**Redesigning a minibinder against a Nocardia DUF937 protein**

The target is a DUF937 domain-containing protein from Nocardia; the name marks a family whose function is unknown. The binder is an 83-residue minibinder made of four helices. The structures here, and every verdict on whether a change strengthens, weakens or preserves binding, are computed, not measured at the bench.

Target sequence: MTSFDDLLSQVPITQIAGRLGIDQRTATTAVQTTLPTLLGGLQSNALRPEGAAALAGALADHGKLVEGAGAVDLDRIDTVEGAKIVDKVFGAEKPIVITALGETDGTGGNETIARLMPMLAPIVLAYLARQLGAGRHAGGVLTRLLRSRRTSTFGCPTSHNG

Starting binder sequence: DDYFEKLSKAIEDIARRQFSLWDDNGDDDEAEKFAKIFLELGRERGKVKNARELREILKKKMDDTSNPKVKIFLVLLIMAFRP

Here is the predicted structure of the unmutated complex.
């Protein structure tokens, strides 16, 4: 199991689909599209000293959410705090990111993405905090996670391309 | 001034990985194509002398594209150059 697949396994997709009122396929697509964007946003933000400091503070607050095997229980996620994390990561660019994700095929639209990001952000931070407890720095963990998503089979033809 | 060149390398790495994560077939060619475009934009440093000017160019390109994945990539670059 890759590091990204391990992170993806923490996401309670069935509970999210029910909470958002969308089908399982739409929820899966939205999560698979939004997680890499969240990781990318954290990485871009952490390239700046103030962003790195904010990430370190947020990680100190979220380490215990990811403790067991299997998906996090959605009812244990503080989506108010999740929304604050999303605001800190994306800042003024948040509306543009939400719109672009919502315009991506199969994600369920802007409102779905706007509600989804606060659910995912605490899971991502808790996962990163757990990895950092093993003596790694945030930039290296983010790089490893962003690199490790190699096995997605969604919509995969054997294009020889190009 | 090496500031732009250091960030151009980081931008290439972010772009390559971000588009690979979105790639439906697992192929890195799309991410590498976009990374080359942004490296070429960065190499026009005679027209771009600091992070503020680069952010303005990126914002204009974001307004001109209708491709959601390109928009997200441009946002990730803008975030990396924030003050």
């Amino acid at each position: 199991m890759t590091s990204f697949d391990d992170l993806l396994s923490q996401v309670p997709i069935t509970q999210i689909a029910g909470r958002l009122g969308i089908d399982q396929r739409t929820a899966t697509t939205a999560v698979q599209t939004t997680l890499p964007t969240l990781l990318g946003g954290l990485q871009s933000n952490a390239l700046r000293p103030e962003g790195a400091a904010a990430l370190a503070g947020a990680l100190a607050d979220h380490g215990k959410l990811v403790e067991g095997a299997g998906a996090v229980d959605l009812d244990r996620i503080d989506t108010v705090e999740g929304a604050k994390i999303v605001d800190k990561v994306f800042g003024a660019e948040k509306p543009i990111v939400i719109t672009a994700l919502g315009e991506t095929d199969g994600t369920g639209g802007n409102e779905t993405i706007a509600r989804l990001m606060p659910m995912l952000a605490p899971i991502v931070l808790a996962y990163l905090a757990r990895q950092l407890g093993a003596g790694r720095h945030a930039g290296g963990v983010l790089t490893r996670l962003l690199r490790s998503r190699r096995t997605s089979t969604f919509g995969c033809p054997t294009s020889h391309n190009g | 001034d090496d500031y732009f060149e250091k960030l151009s390398k980081a931008i290439e790495d972010i772009a390559r990985r971000q588009f690979s994560l979105w790639d439906d077939n697992g192929d890195d060619d799309e991410a590498e194509k976009f990374a080359k475009i942004f490296l070429e934009l960065g190499r026009e440093r005679g027209k771009v002398k600091n992070a503020r000017e680069l952010r303005e160019i990126l914002k204009k390109k974001m307004d001109d594209t209708s491709n959601p994945k390109v928009k997200i990539f441009l946002v990730l670059l803008i975030m990396a150059f924030r003050p």

The site is a mostly helical surface with three neighborhoods. The first is a shallow strip around P36, G40, G41 and S44, where glycines leave room for side chains from the binder. The second is a helix carrying F90, E93, I96, V97, A100 and L101, oily but punctuated by acidic E93. The third is the tail from L142 to G155, which mixes L146 and F154 with basic R147, R149 and R150. In the starting model, the binder's helix 1 places L21 against P36, L146 and R149, while helix 4 lays I72, V75, L76 and M79 along the first two neighborhoods. R82, near the binder's end, forms a salt bridge with E93 but also sits close to R48, which has the same charge. This design is the first template; a replacement set enters the template only when it is predicted to improve binding.

Round 1. Relative to the template, L21Y + I72M + L76I + M79K seems, by prediction, to strongly disfavor complex formation with the target. In the template, L21 on helix 1 packs against P36, L146 and R149. On helix 4, I72 touches A100 and L101, L76 covers G40, and M79 fills a space between G41, S44, V89 and F90. The model gives no trustworthy placement for the variant, so its new contacts can't be read. A likely contributor is M79K, which puts a charge where an oily side chain meets F90 and V89, though four changes arrive together. The template stays as it was.

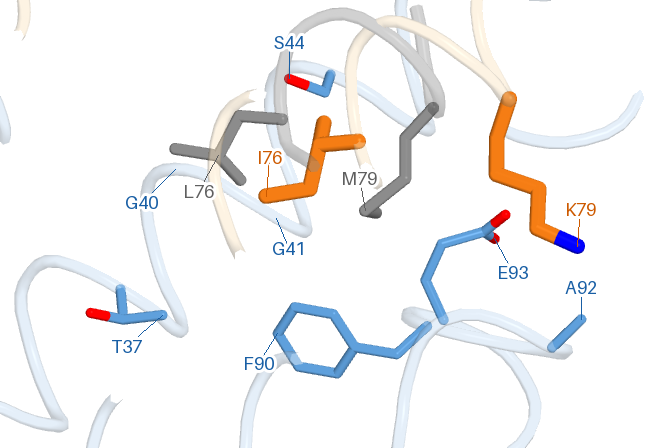
Close-up of M79K and L76I laid onto the earlier design's pose, with old side chains in gray, new ones in orange and target residues, including G40, S44 and F90, in blue. Throughout, dashed lines are the polar contacts of just the one model drawn; a bond that most other predictions lack is treated as absent in the text.

Round 2. As a variant of the template, I14W + L21M + I78V + A80N is predicted to be a much weaker binder of the target. L21 is the only one of the four with substantial contacts, those with P36, L146 and R149. I14 on helix 1 lies at the edge of S44, I78 on helix 4 grazes E93, and A80 comes near S44, L47 and R48. The variant's docking is too uncertain to show what replaces these contacts. Tryptophan is far bulkier than isoleucine, so I14W may crowd the helix 1 face, but the set can't be separated. The template is unchanged.

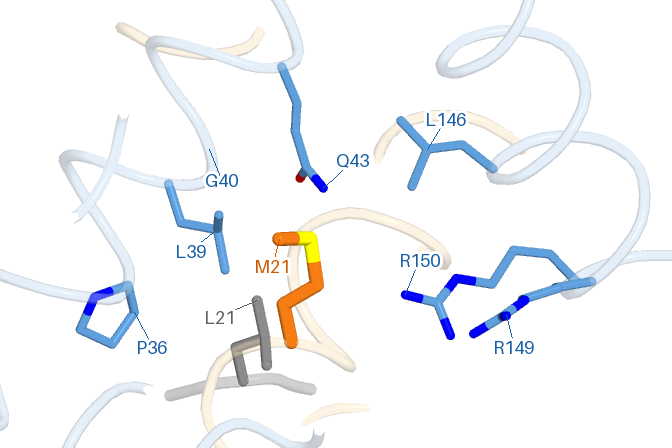
Close-up of L21M with target residues P36, L146 and R149.

Round 3. Our model estimates that L21D + D29E + R82W sharply diminishes binding. L21 is again the oily contact on P36 and L146. D29, on helix 2, has no lasting contact with the target. R82 does several jobs: it packs on R48 despite the like charge, its side chain hydrogen-bonds to the backbone of F90, and it pairs with E93. No reliable arrangement emerges for the variant. Tryptophan carries no positive charge, so R82W probably forfeits the attraction to E93, while L21D could add a separate cost. The template carries on unaltered.

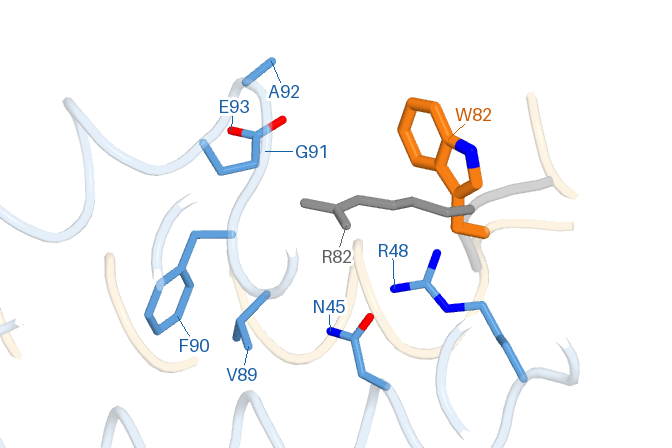
Close-up of R82W with target residues R48, F90 and E93.

Round 4. Once the L21H + D29Y + V75R + P83A variant is adopted, the binder is predicted to bind the target far more loosely. V75, midway along helix 4, packs on E93, I96 and V97. P83, the last residue, makes a backbone hydrogen bond to R48; D29 is clear of the target, and L21 keeps its usual place. The modelled complex is too poorly defined to list new contacts. Arginine could in principle attract E93, but it is much larger than valine and may not fit beside I96 and V97. None of the four is kept.

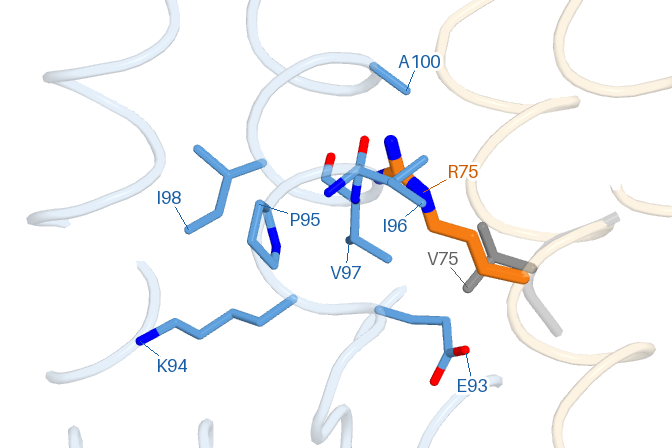
Close-up of V75R laid onto the earlier design's pose, with target residues E93, I96 and V97.

Round 5. Relative to the template, L21I + P68L + L76Y + A80N seems, by prediction, to disfavor complex formation with the target, by a clear but smaller margin than in the rounds before. P68, at the start of helix 4, packs on A100 and E103. L76 covers G40 and makes a backbone hydrogen bond to S44, with A80 one turn further along. The variant's pose can't be trusted, so the fate of these contacts is unknown. Tyrosine is larger than leucine and may be too big for the close approach to G40. The template remains in place.

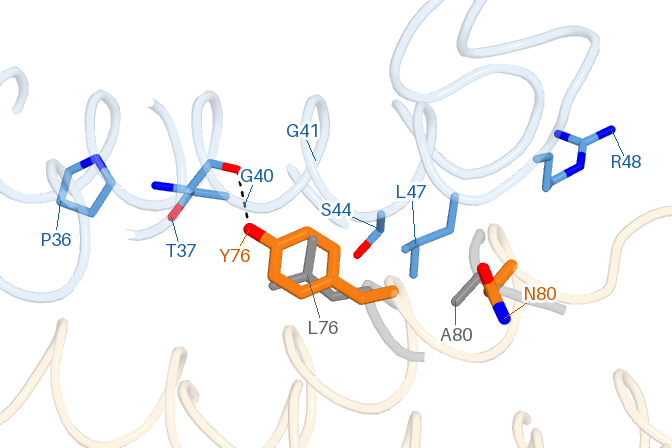
Close-up of L76Y and A80N with target residues G40, S44, L47 and R48.

Round 6. As a variant of the template, D27Y + I72Q + L76F is predicted to be a much weaker binder of the target. D27 lies in the loop after helix 1 and has no steady partner. I72 meets A100 and L101, and L76 sits over G40. The model can't place the variant with any assurance. Glutamine is polar where I72 faces two oily residues, so I72Q is a plausible cost; the share owed to L76F or D27Y stays open. The template is not changed.

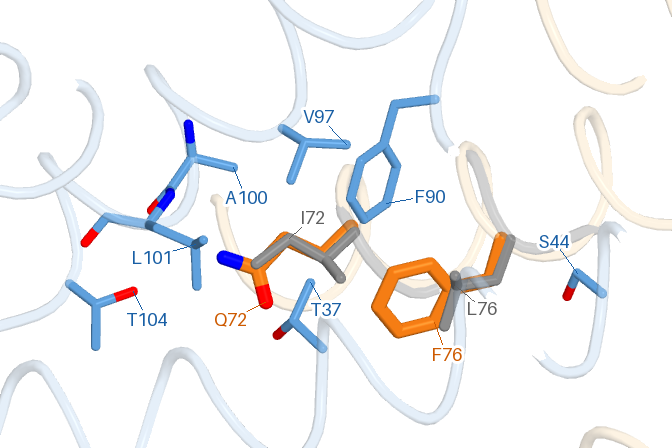
Close-up of I72Q and L76F laid onto the earlier design's pose, with target residues S44, A100 and L101.

Round 7. Our model estimates that R17L + D23N + M79K diminishes binding, plainly though not drastically. R17, on helix 1, rests on L146, and D23, near the end of that helix, has no steady contact. M79 again occupies the space between G41, S44, V89 and F90. The variant's interface is unresolved. As in the first round, lysine brings charge to an oily contact at 79, which probably counts against it. The set is dropped.

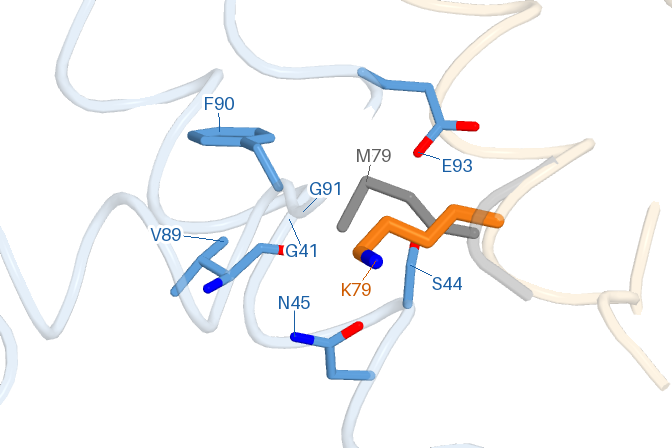
Close-up of M79K with target residues G41, S44, V89 and F90.

Round 8. Once the D13E + I14L + K69L + V75T variant is adopted, the binder is predicted to bind the target much more tightly. T75 keeps the contacts with E93 and V97 and gives up I96. L69, on helix 4, now comes near T33 and T104, L14 loses its faint touch on S44, and E13 faces away from the target, as D13 did. The whole pose shifts: L21 gains F4, and the side chain of W22 packs on T33 and hydrogen-bonds to its backbone. M79 loses V89, and P83 loses its backbone bond to R48. Threonine is close to valine in size, which may be why position 75 tolerates it, but the gain belongs to the set. All four replacements enter the template.

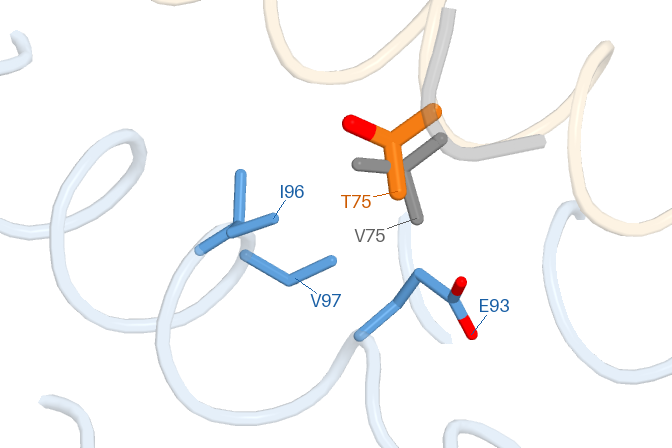
Close-up of V75T with target residues E93, I96 and V97.

Round 9. Relative to the template, D24Y + M62R seems, by prediction, to favor complex formation with the target, by a clear margin. M62, on helix 3, packs on I96; R62 keeps that contact and adds a salt bridge with E93. D24, on helix 1, only skims R149, and Y24 shows no steady contact here. Elsewhere, R82 gives up its salt bridge with E93 and K71 gives up one with E103. The opposite charges of R62 and E93 offer a likely reason for the gain, although D24Y isn't tested alone. Both replacements join the template.

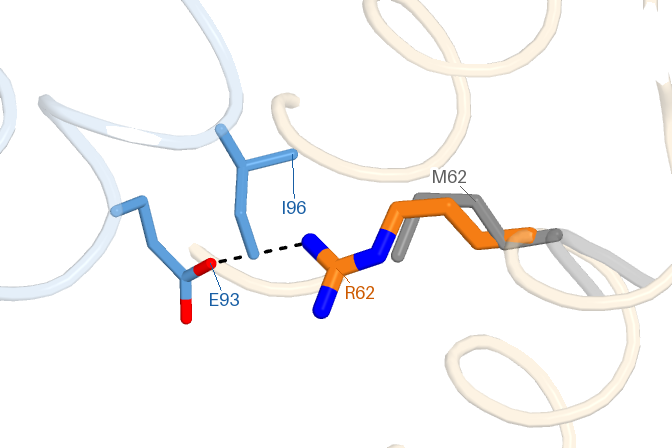
Close-up of M62R with target residues E93 and I96.

Round 10. As a variant of the template, P68S + L69Q is predicted to be a much weaker binder of the target. P68 packs on A100 and E103. S68 keeps A100 and adds a side-chain hydrogen bond to its backbone, but loses E103. Q69 loses the light touch L69 had on T33 and T104. The pose moves, and I72 picks up T37. Less oily surface at 68 and 69 may hurt, yet the listed contacts don't account for so large a drop. The template keeps P68 and L69.

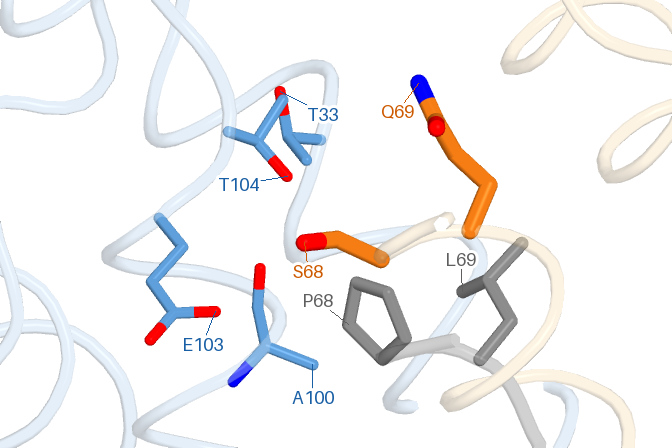
Close-up of P68S and L69Q with target residues T33, A100, E103 and T104.

Round 11. Our model estimates that D27F + F34A + I72V boosts binding, by a clear margin. F27, in the loop, now packs on T33, where D27 touched nothing. V72 keeps L101, trades A100 for T37, and stays oily. Position 34, on helix 2, is away from the target both before and after. As the pose shifts, L7 and A10 reach L47 and L14 reaches Q43, while W22 loses its contacts with T33 and T37. The added aromatic surface of F27 is a reasonable source of some gain, but the three changes are not separated. All three are carried forward.

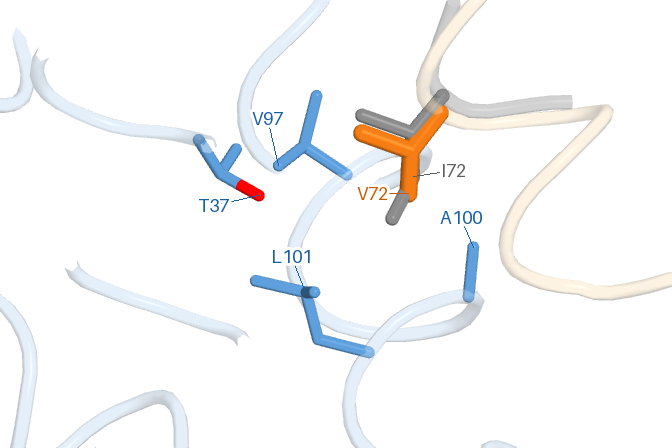
Close-up of I72V with target residues T37, A100 and L101.

Round 12. Once the R17K + L76N variant is adopted, the binder is predicted to bind the target far more loosely. R17 packs on T143 and L146; K17 keeps only L146. N76 still covers G40 and retains the backbone hydrogen bond to S44, but A80 loses its own backbone bond to S44. Asparagine is more polar than leucine and may suit this packed spot less well, though these modest contact changes don't explain the size of the loss. The template retains R17 and L76.

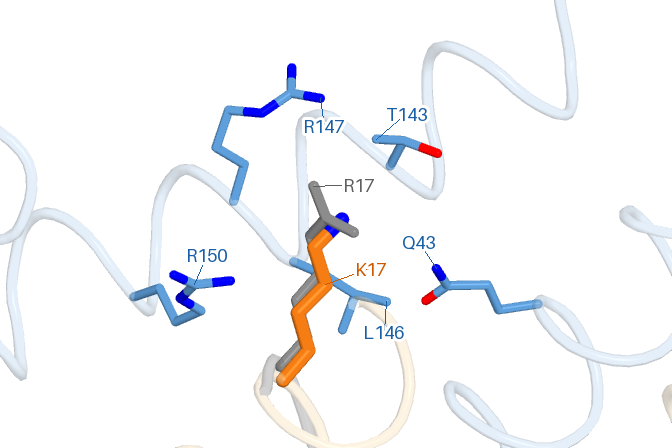
Close-up of R17K with target residues T143 and L146.

Round 13. Relative to the template, S20A + K61L seems, by prediction, to disfavor complex formation with the target, to a plain degree. S20, on helix 1, hydrogen-bonds to S148; A20 merely grazes R149. Position 61, on helix 3, meets no target residue with either side chain. The pose shifts, so W22 recovers T33 and T37 while L7 and A10 lose L47 and L14 loses Q43. Alanine's side chain can't hydrogen-bond, which fits the loss at S148. Neither replacement is kept.

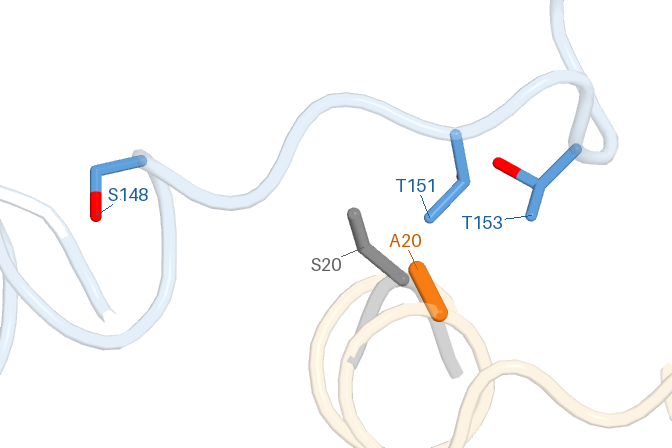
Close-up of S20A with target residues S148, T151 and T153.

Round 14. As a variant of the template, A35G + L77F is predicted to be a weaker binder of the target, again to a plain degree. Position 35 is on helix 2 and position 77 on helix 4, and neither touches the target before or after. The only listed change is a gain, L14 packing on G40. The contacts therefore don't explain the result; the larger phenylalanine might disturb the binder's own packing, but that is a guess. The template stands.

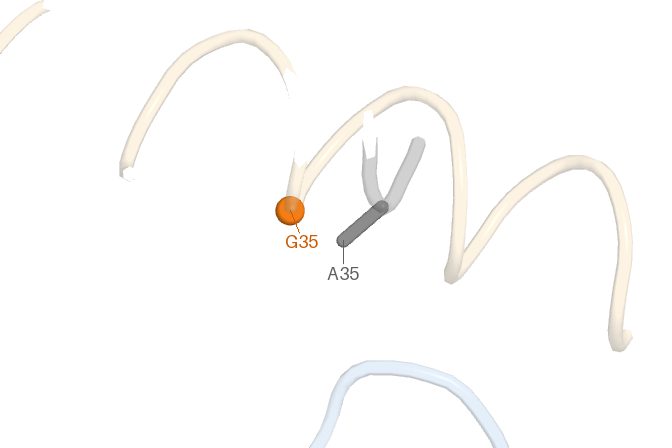
Close-up of A35G, with no target residue close enough to be drawn.

Round 15. Our model estimates that K6R + A10G + E30D + A35N boosts binding, by a clear margin. N35 turns an idle position into a contact: it packs on R150, and its side chain hydrogen-bonds to S152 and to the backbone of T151. G10 has only a light touch on Q43 and L47, and positions 6 and 30 stay clear of the target. In the shifted pose, I11 reaches L47 and F154 and E12 reaches T153, while W22 leaves P36. Asparagine's polar side chain suits this polar stretch of the tail, a likely part of the gain. All four replacements enter the template.

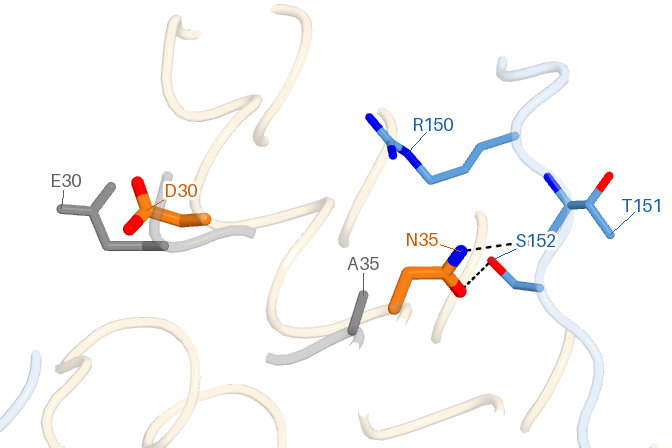
Close-up of A35N and E30D with target residues R150, T151 and S152.

Round 16. Once the I11L + L54E + R62K + F81K variant is adopted, the binder is predicted to bind the target far more loosely. I11 on helix 1, L54 on helix 3 and F81 on helix 4 all pack on the target's F154, and I11 also touches L47. R62 pairs with E93 and rests on I96. The model finds no dependable pose for the variant. L54E and F81K put charges against an aromatic ring that had oily neighbors, which probably weakens that cluster; the effects of I11L and R62K can't be told apart from it. The template is retained.

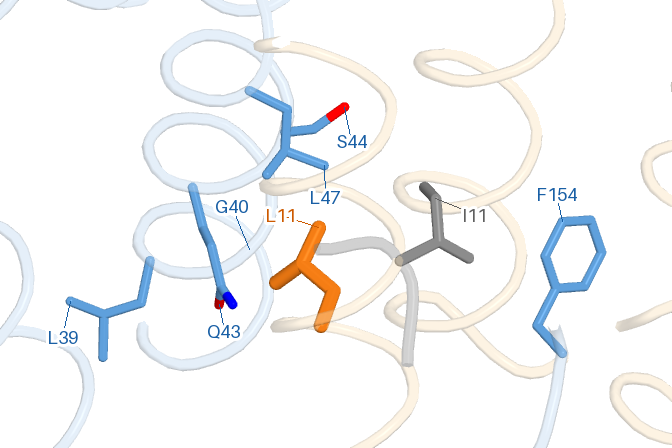
Close-up of I11L laid onto the earlier design's pose, with target residues L47 and F154.

Round 17. Relative to the template, E12L + N35M + M79H + R82F seems, by prediction, to strongly disfavor complex formation with the target. The side chain of E12 hydrogen-bonds to the backbone of F154 and G155, and N35 holds T151 and S152. M79 packs among G41, S44, F90 and E93, and R82 hydrogen-bonds to N45 while staying near R48. How the variant would sit is left unsettled. Leucine and methionine can't make the side-chain hydrogen bonds of E12 and N35, a likely loss along the tail. All four original residues stay.

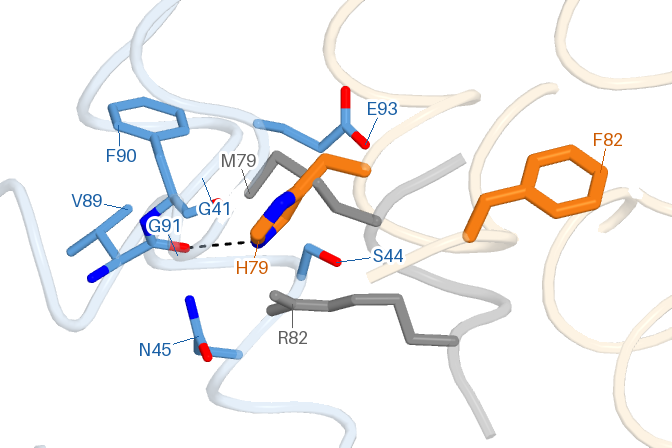
Close-up of M79H and R82F with target residues S44, N45, F90 and E93.

Round 18. As a variant of the template, R16F + F19S + L21E + K47L is predicted to be a much weaker binder of the target. On helix 1, the side chain of R16 hydrogen-bonds to the backbone of S152, F19 packs on R150 and S152, and L21 packs on F4, P36 and L146. K47, on helix 2, is not in contact. The variant adopts a different pose in which none of the four new side chains holds a steady contact. L21E places a charge where an oily side chain was buried against oily partners, one probable cause among several. The template is left intact.

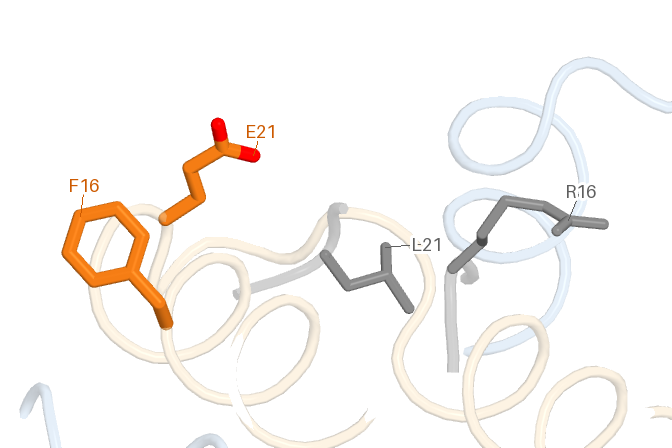
Close-up of L21E and R16F, with the old binder laid onto the new pose and no target residue close enough to be drawn.

The best design overall is the template set in round 15, predicted to bind far better than the starting binder, with an interface the model places confidently.

Final binder sequence: DDYFERLSKGIEELARRQFSLWDYNGFDDDAEKANKIFLELGRERGKVKNARELREILKKKRDDTSNPLVKVFLTLLIMAFRP

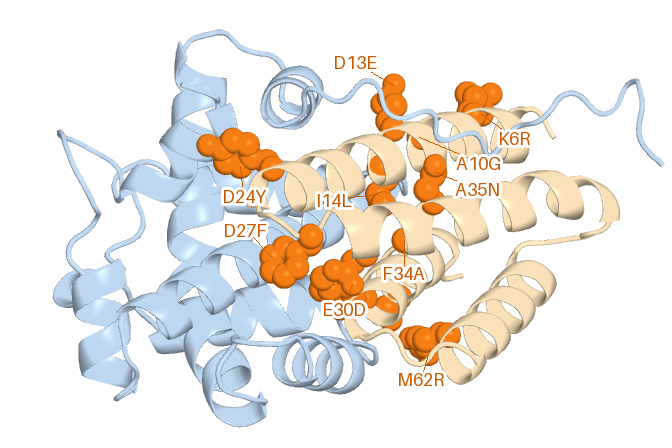
The whole final complex, with the target in pale blue, the binder in pale orange, and side chains that differ from the start as orange spheres.

What does this target want from a binder? The predictions favor an oily core flanked by well-placed polar groups. At 21, leucine rests on F4, P36 and L146; tyrosine, methionine, aspartate, histidine, isoleucine and glutamate all appear only in weaker sets. Leucine at 76, over G40, and methionine at 79, beside F90, show the same pattern, and lysine at 79 falls short twice. Position 72 favors a compact oily residue, with valine in an improving set and methionine and glutamine in losing ones. Position 75 accepts threonine, while arginine there belongs to a losing set. Proline at 68 also looks worth keeping.

Around this core, the predictions favor arginine at 62 to pair with E93, and oily residues at 11, 54 and 81 around F154. Along the tail they favor glutamate at 12, arginine at 16, serine at 20 and asparagine at 35, each hydrogen-bonding to the target. Phenylalanine at 27 adds contact with T33. What to avoid, on this evidence, is charge against F154 or in the spaces filled by L21 and M79, and the loss of polar side chains that hold the tail. Since every round changes several residues at once, these are patterns to test one by one, not settled rules.